Designing a minibinder against a carboxypeptidase regulatory-like domain

The target is a carboxypeptidase regulatory-like domain-containing protein from Calycomorphotria hydatis.

Target sequence: MRYRLVCILLFMLAASGCGKGGPAQYAIHGQITYKGEPVPSGLIRFQPDKEAGNDWKSRATPILNGKYTLSSSNGVIGGPYEVIVFGHDGVPIEGSEGTNTMGTPLFDAYQQKVELPQSSTTLDIEVPAE

Starting binder sequence: DEDEDEEYEVDILIMKLFDAVDNGKLSIEKVKKVKELGKKNDVEFSDEFVEELKSIAKKKYPDDKYKDAKKIIRKFFSQ

The two are predicted to dock like this:
Amino acid sequence: MRYRLVCILLFMLAASGCGKGGPAQYAIHGQITYKGEPVPSGLIRFQPDKEAGNDWKSRATPILNGKYTLSSSNGVIGGPYEVIVFGHDGVPIEGSEGTNTMGTPLFDAYQQKVELPQSSTTLDIEVPAE
Amino acid sequence: DEDEDEEYEVDILIMKLFDAVDNGKLSIEKVKKVKELGKKNDVEFSDEFVEELKSIAKKKYPDDKYKDAKKIIRKFFSQ
Repeated sequence: MRYRLVCILLFMLAASGCGKGGPAQYAIHGQITYKGEPVPSGLIRFQPDKEAGNDWKSRATPILNGKYTLSSSNGVIGGPYEVIVFGHDGVPIEGSEGTNTMGTPLFDAYQQKVELPQSSTTLDIEVPAE
Repeated sequence: DEDEDEEYEVDILIMKLFDAVDNGKLSIEKVKKVKELGKKNDVEFSDEFVEELKSIAKKKYPDDKYKDAKKIIRKFFSQ
């Protein structure tokens, strides 16, 4: 059966490209709360702390009913980050250009420095009240 | 202060894109602008970001318009 040799060669050809890939990426998820309540709607961005040596890409994902998820396919790499959180009350605002269903901001953009592990992790954030 | 406004420009535009989709106002121009600004600022978008845009469009658009919206979203964010 000669097809087994061809399959082995195809696997080796595919593996020859792996040496150019980026660092290992990890999933991260968690809850975002403000005054003890889940943030209804918003955005969380994981900004690498380039000054501390993290030269990865920034990742943005929505906050939905107080929760966010980044899968490992578009994840974080471990190391120093600054997370940036935008939270809204989820109460629709009617305007001339339509309905803003995210609602009114609950707080000014919140920034928090974190050191992420080289593993999948959970990061829950309580945005401080004033 | 102006640097912080530019730092958050991509985040504001992302949230405006979600708002536009929710109002049935998705356009190639808006999606392209978000993608281009993200690339300029070294921001990449999660699979969850893409799935949420499609989910909102599914709720808000007639089936034929949803099909078009889904194609636009996948074209610009599925990389």

All structures and binding outcomes here are predictions from a model of the interface, not measurements.

Round 1 mutates the binder from Y to F at position 8, F to L at 45 and E to Y at 48. Y8 rests against target I84, F86 and A109 and hydrogen-bonds to Q111; F45 grazes target A60, and E48 meets target T69. The result is a predicted gain, and this design becomes the template for further mutation. F8 keeps its neighbors without the hydrogen bond, L45 remains peripheral, and Y48 lies against target P62. Binder D47 also reaches target N74, and binder F49 reaches target L43. Better nonpolar contact may explain the gain, though no single mutation can claim it.

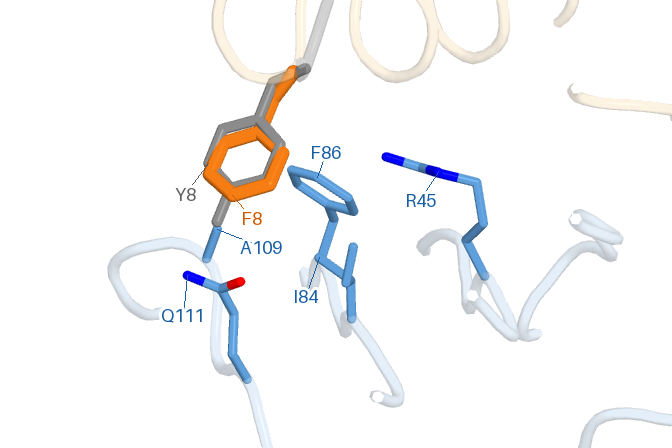
Y to F at position 8 beside target I84, F86, A109 and Q111, with the old side chain gray, the new one orange and target residues blue. These views use one predicted model apiece and draw its polar contacts as dashes; a bond that most other predictions lack is treated as absent in the text.

Round 2 changes E to Q at position 7, which skims target Q111, and F to L at 49, which covers target L43, T61 and P62. The pair is predicted to diminish binding sharply. Q7 hydrogen-bonds to target R45, but L49 has no lasting contact, and the binder's backbone bonds to target A60 disappear. Leucine may be too small to replace the ring.

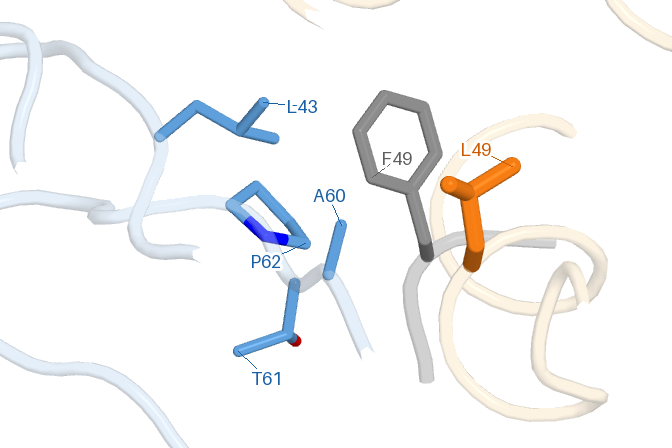
F to L at position 49, near target L43, T61 and P62.

Round 3 tries D to L at position 22, E to V at 44 and D to V at 47. D22 hydrogen-bonds to target T101, and D47 contacts target N74. E44, in the binder's strand, forms salt bridges with target K57 and R59 and backbone bonds with S58 and A60. A large predicted loss follows. All three replacements make little or no contact, probably because nonpolar side chains cannot supply the charge pairing and hydrogen bonds of the acids.

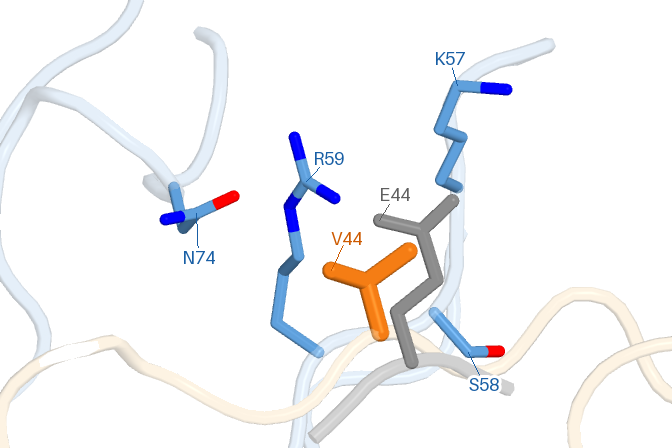
E to V at position 44, near target K57, S58 and R59.

Round 4 brings D to M at position 22, N to T at 23 and F to M at 49. D22 bonds to target T101, N23 to the backbone of target T99, and F49 covers the patch around target L43. This is expected to be a much weaker binder. M22 disengages, T23 only brushes the target, and M49 retains target T61 and P62 but misses L43. Both the polar and nonpolar losses could contribute.

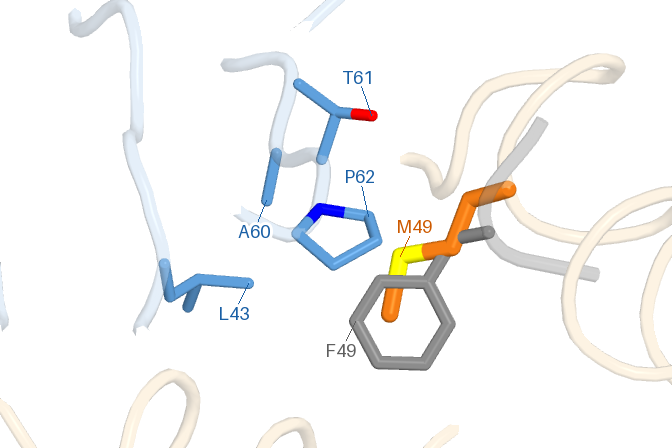
F to M at position 49, beside target L43, T61 and P62.

Round 5 combines D to A at position 11, D to E at 19, E to D at 44 and Y to Q at 48. D11 forms a salt bridge with target R45, D19 bonds to the target loop at T101 and M102, E44 pairs with target K57 and R59, and Y48 touches target P62. The predicted loss is large, and the model cannot place the binder reliably. Alanine cannot form the salt bridge, and swapping one acid for another changes its reach, but the cause remains unresolved.

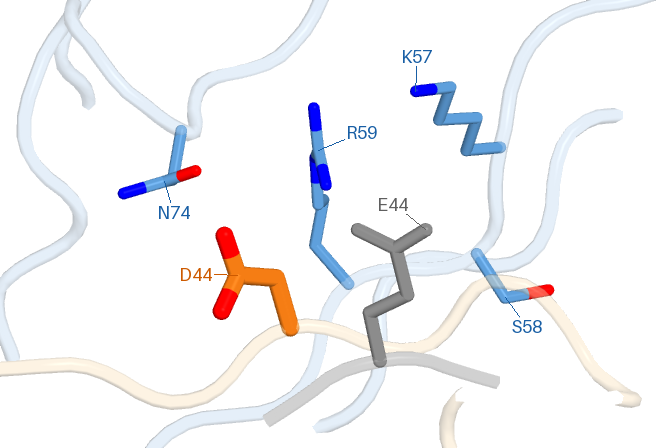
E to D at position 44, with target K57, S58 and R59.

Round 6 introduces V to D at position 10, D to L at 22, S to Y at 46 and Y to M at 48. V10 grazes target R45, D22 bonds to target T101, S46 bonds to target A60 and T61, and Y48 meets target P62. Together they are predicted to diminish binding greatly. D10, Y46 and M48 make no stable contact, and L22 just skims target L64. Tyrosine may be too bulky where serine sits close to the target strand.

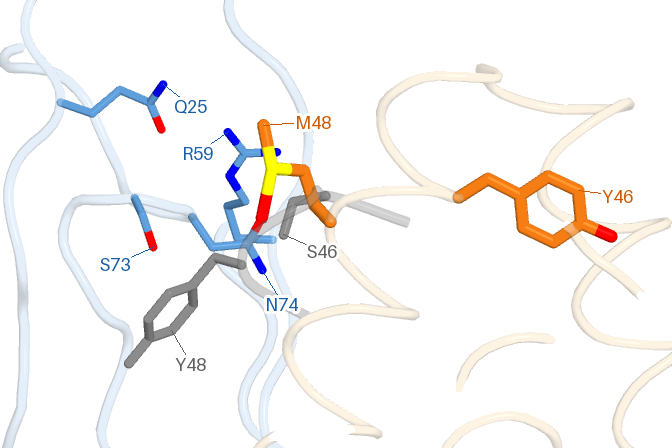
S to Y at position 46 and Y to M at 48, near target R59, S73 and N74, with the old binder laid onto the new pose.

Round 7 makes F to Y at position 8, F to M at 49, E to I at 52 and R to L at 74. F8 adjoins target F86, F49 spans target L43 to P62, E52 touches target L64, and binder R74 has no regular partner. The outcome is a large predicted loss. Y8 regains its bond to target Q111, I52 adds target P62, and L74 stays unengaged. M49 again misses target L43, making it a plausible culprit.

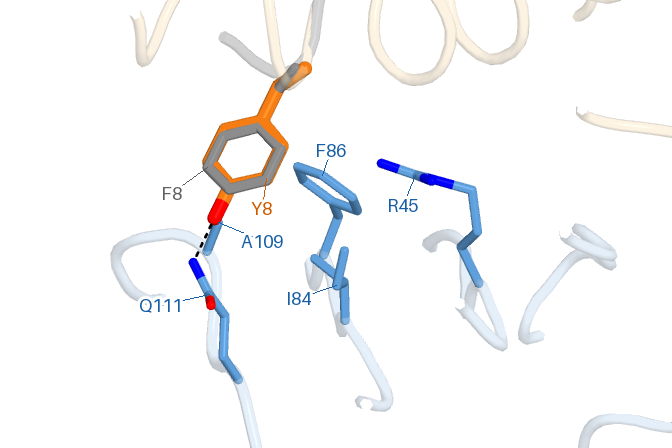
F to Y at position 8, among target I84, F86, A109 and Q111.

Round 8 applies D to E at position 22, D to F at 42, V to A at 43 and L to F at 45. D22 bonds to target T101, and D42 makes a backbone bond with target S58. V43 leans on target R45 and S58, while L45 brushes target A60 and N74. A far weaker binder is expected, with no dependable bound arrangement. Three mutations fall in or beside the binder's strand and may upset its pairing with the target.

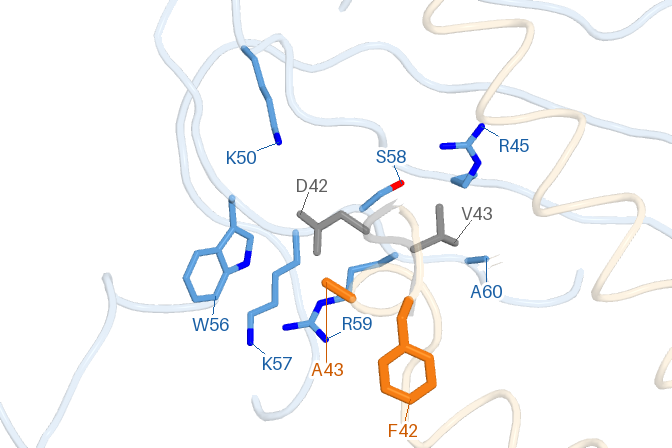
D to F at position 42 and V to A at 43, laid onto the earlier design's pose near target R45, K50, K57 and S58.

Round 9 tests D to F at position 42, E to W at 44 and F to Y at 49. D42 and E44 bond to the target strand around S58, and F49 covers target L43, T61 and P62. Again the predicted loss is large, and the binder's placement is uncertain. Two acids become bulky rings beside a positively charged stretch of target, which could suffice whatever the added hydroxyl at 49 does.

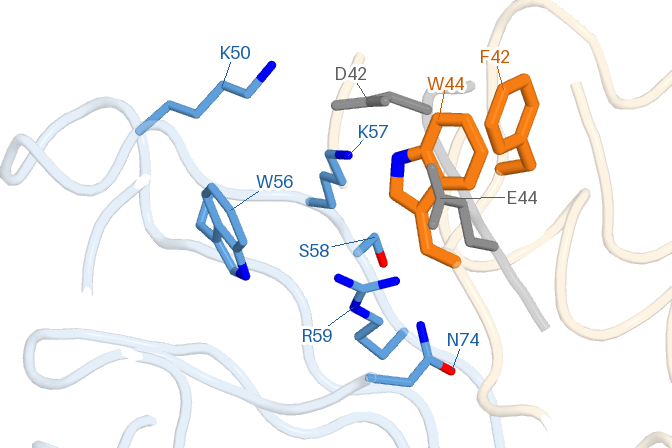
E to W at position 44 and D to F at 42, laid onto the earlier design's pose near target K50, K57 and R59.

Round 10 changes N to D at position 23, which bonds to the backbone of target T99, and D to K at 42, which bonds to that of target S58. These are predicted to diminish binding severely, and no trustworthy complex emerges. Aspartate lacks asparagine's hydrogen-bond donor, and lysine may be repelled by target K50 and K57.

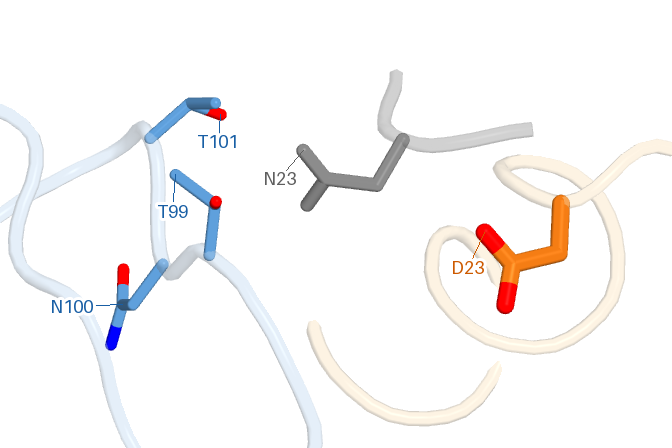
N to D at position 23, laid onto the earlier design's pose beside target T99, N100 and T101.

Round 11 carries E to N at position 2, F to Y at 8, E to K at 36 and D to K at 68. Only F8 has regular contacts, with target I84, F86, A109 and Q111. The set is predicted to boost binding and becomes the template. Y8 restores the hydrogen bond to target Q111, while the other three remain off the interface. That bond or the less negative overall charge may help, but the contacts do not settle which.

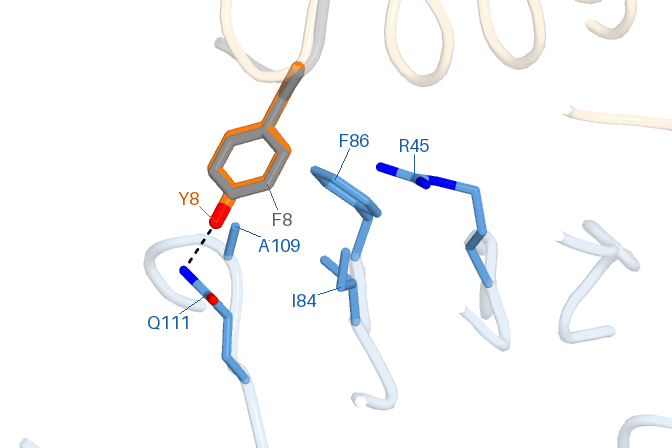
F to Y at position 8, next to target F86, A109 and Q111.

Round 12 makes D to S at position 22 and D to F at 47. In this template D22 hydrogen-bonds to target T101, and D47 to target S73 and N74. The result is a predicted loss. S22 hardly reaches T101, and F47 keeps the backbone bond to N74 but loses S73. Both sites seem to suit a carboxylate that can accept a bond from a target hydroxyl.

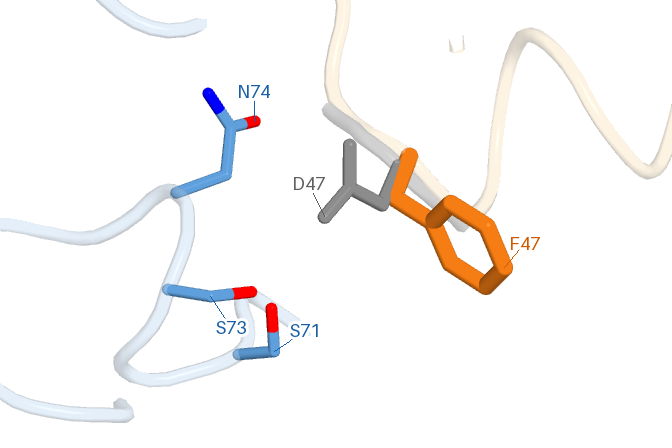
D to F at position 47, near target S71, S73 and N74.

Round 13 pairs D to W at position 19, which contacts target N100 and bonds to T101, with F to E at 49, on the patch around target L43. The variant is expected to be a much weaker binder and cannot be positioned with confidence. Tryptophan may crowd the target loop, while glutamate would put a charge against a largely nonpolar surface.

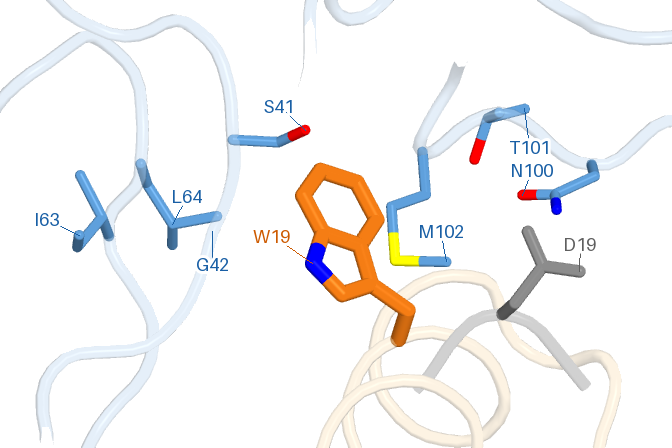
D to W at position 19, near target N100, T101 and M102.

Round 14 introduces Y to E at position 8, I to W at 14, K to Q at 25 and S to Q at 46. Y8 lies against target F86, I14 touches target L43, K25 skims target G98, and S46 bonds to target A60 and T61. A large predicted loss results, with no reliable binding geometry. Losing the ring at 8 or adding bulk at 14 and 46 could each spoil the fit.

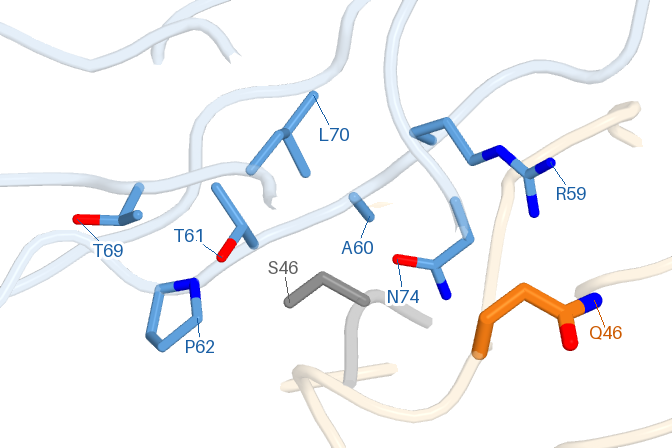
S to Q at position 46, laid onto the earlier design's pose near target A60, T61 and P62.

Round 15 changes D to Y at position 3, which has no regular partner, and D to N at 19, which contacts target N100 and bonds to T101. This is expected to be a stronger binder, and it becomes the template. Y3 settles against target F86, P105 and A109, extending the nonpolar contact. N19 bonds to target N100 and the M102 backbone, perhaps because it keeps aspartate's size while adding a donor. Either mutation could account for the gain, which comes despite binder D1 approaching the like-charged target D108.

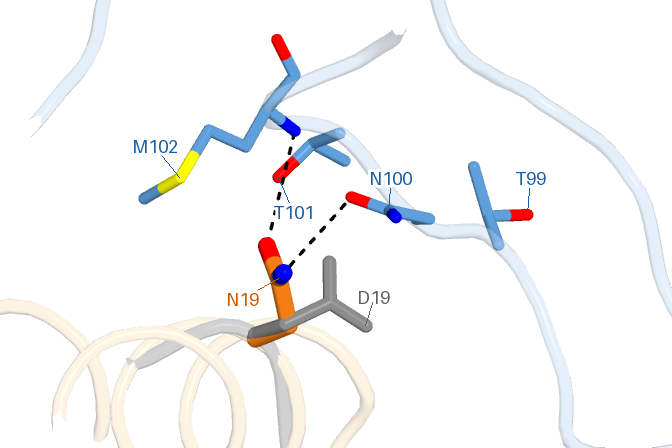
D to N at position 19, beside target N100, T101 and M102.

Round 16 makes N to T at position 23, which bonds to the target T99 backbone, and F to M at 49, which spans target L43, T61 and P62. The pair is predicted to diminish binding greatly. T23 touches T99 without the bond, M49 retains only P62, and binder N19 shifts its hydrogen bonds. As in round 4, methionine appears unable to cover the ring's footprint, though its effect is not isolated.

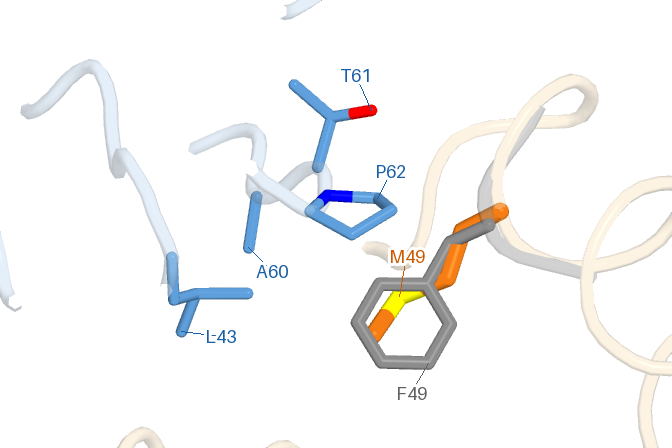
F to M at position 49, with target L43, T61 and P62.

Round 17 combines E to W at position 7, M to H at 15, D to L at 22 and K to M at 25. E7 sits near the like-charged target E82, M15 nestles among target L43, F86 and M102, D22 bonds to target T101, and K25 brushes target E97. The predicted loss is large, leaving no well-defined complex. Polar, rigid histidine may suit M15's greasy site poorly, and leucine cannot replace D22's bond.

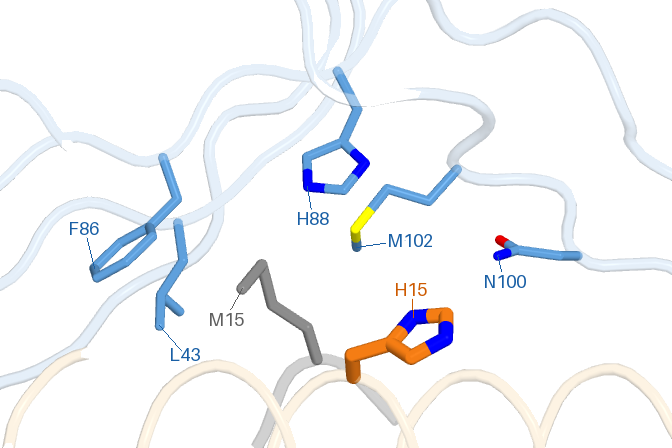
M to H at position 15, laid onto the earlier design's pose among target L43, F86 and M102.

Round 18 tries V to W at position 43, E to H at 44 and D to L at 47. V43 contacts target R45 and S58, E44 pairs with target K57 and R59, and D47 bonds to target S73. A far weaker binder is expected. W43 adds contact with target A60, but H44 loses the salt bridges and backbone bonds, and L47 only skims the target. The extra surface apparently cannot repay the disrupted strand pairing.

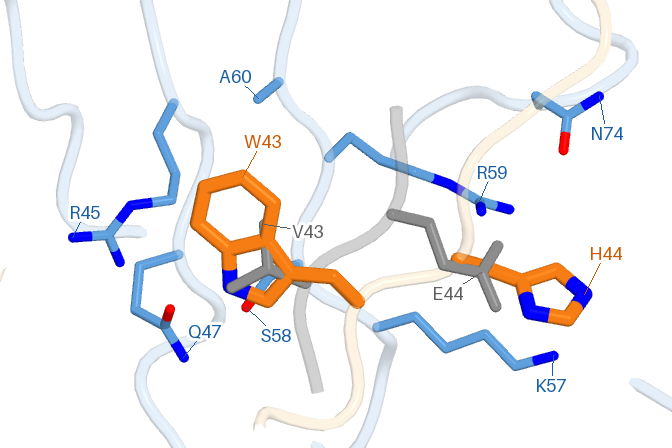
E to H at position 44 and V to W at 43, near target R45, K57, S58 and R59.

The best design is the round 15 template, which accumulates the mutations of rounds 1, 11 and 15, with position 8 back at tyrosine. It has a confidently modeled interface and is expected to be a much stronger binder than the start.

Final binder sequence: DNYEDEEYEVDILIMKLFNAVDNGKLSIEKVKKVKKLGKKNDVELSDYFVEELKSIAKKKYPDDKYKKAKKIIRKFFSQ

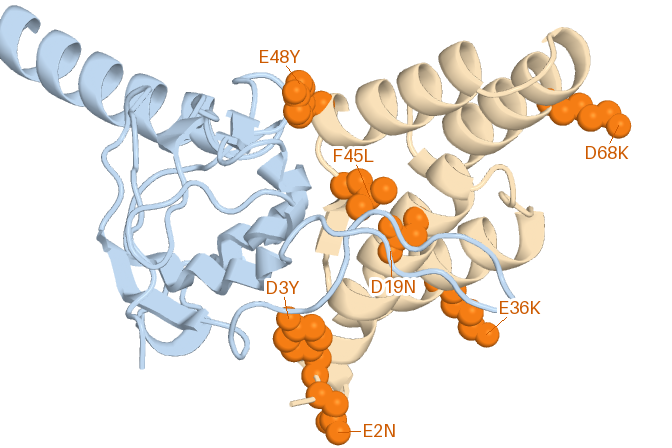
The whole final complex, with the target pale blue, the binder pale orange and side chains that differ from the start as orange spheres.

For this target, the predictions favor nonpolar cover of its L43, F86 and P62 surfaces. The binder supplies this with Y3, either aromatic ring tried at position 8, I14, M15, Y48 and F49. They also favor a short binder strand paired with target S58 and A60, with acidic D42 and E44 facing target K50, K57 and R59, and a small S46 bonding to target T61. Binder D11 pairs with target R45, and D47 bonds to target S73. The target loop from T99 to M102 appears to want compact hydrogen-bonding side chains, here N19, D22 and N23.

The predictions argue against replacing binder F49, D22 or E44, since every variant that does so is a predicted loss. They also discourage adding bulk along the strand, placing positive charge at position 42, and trading polar anchors for greasy side chains. Because mutations always come in groups, these preferences are inferences, firmest where the same pattern recurs.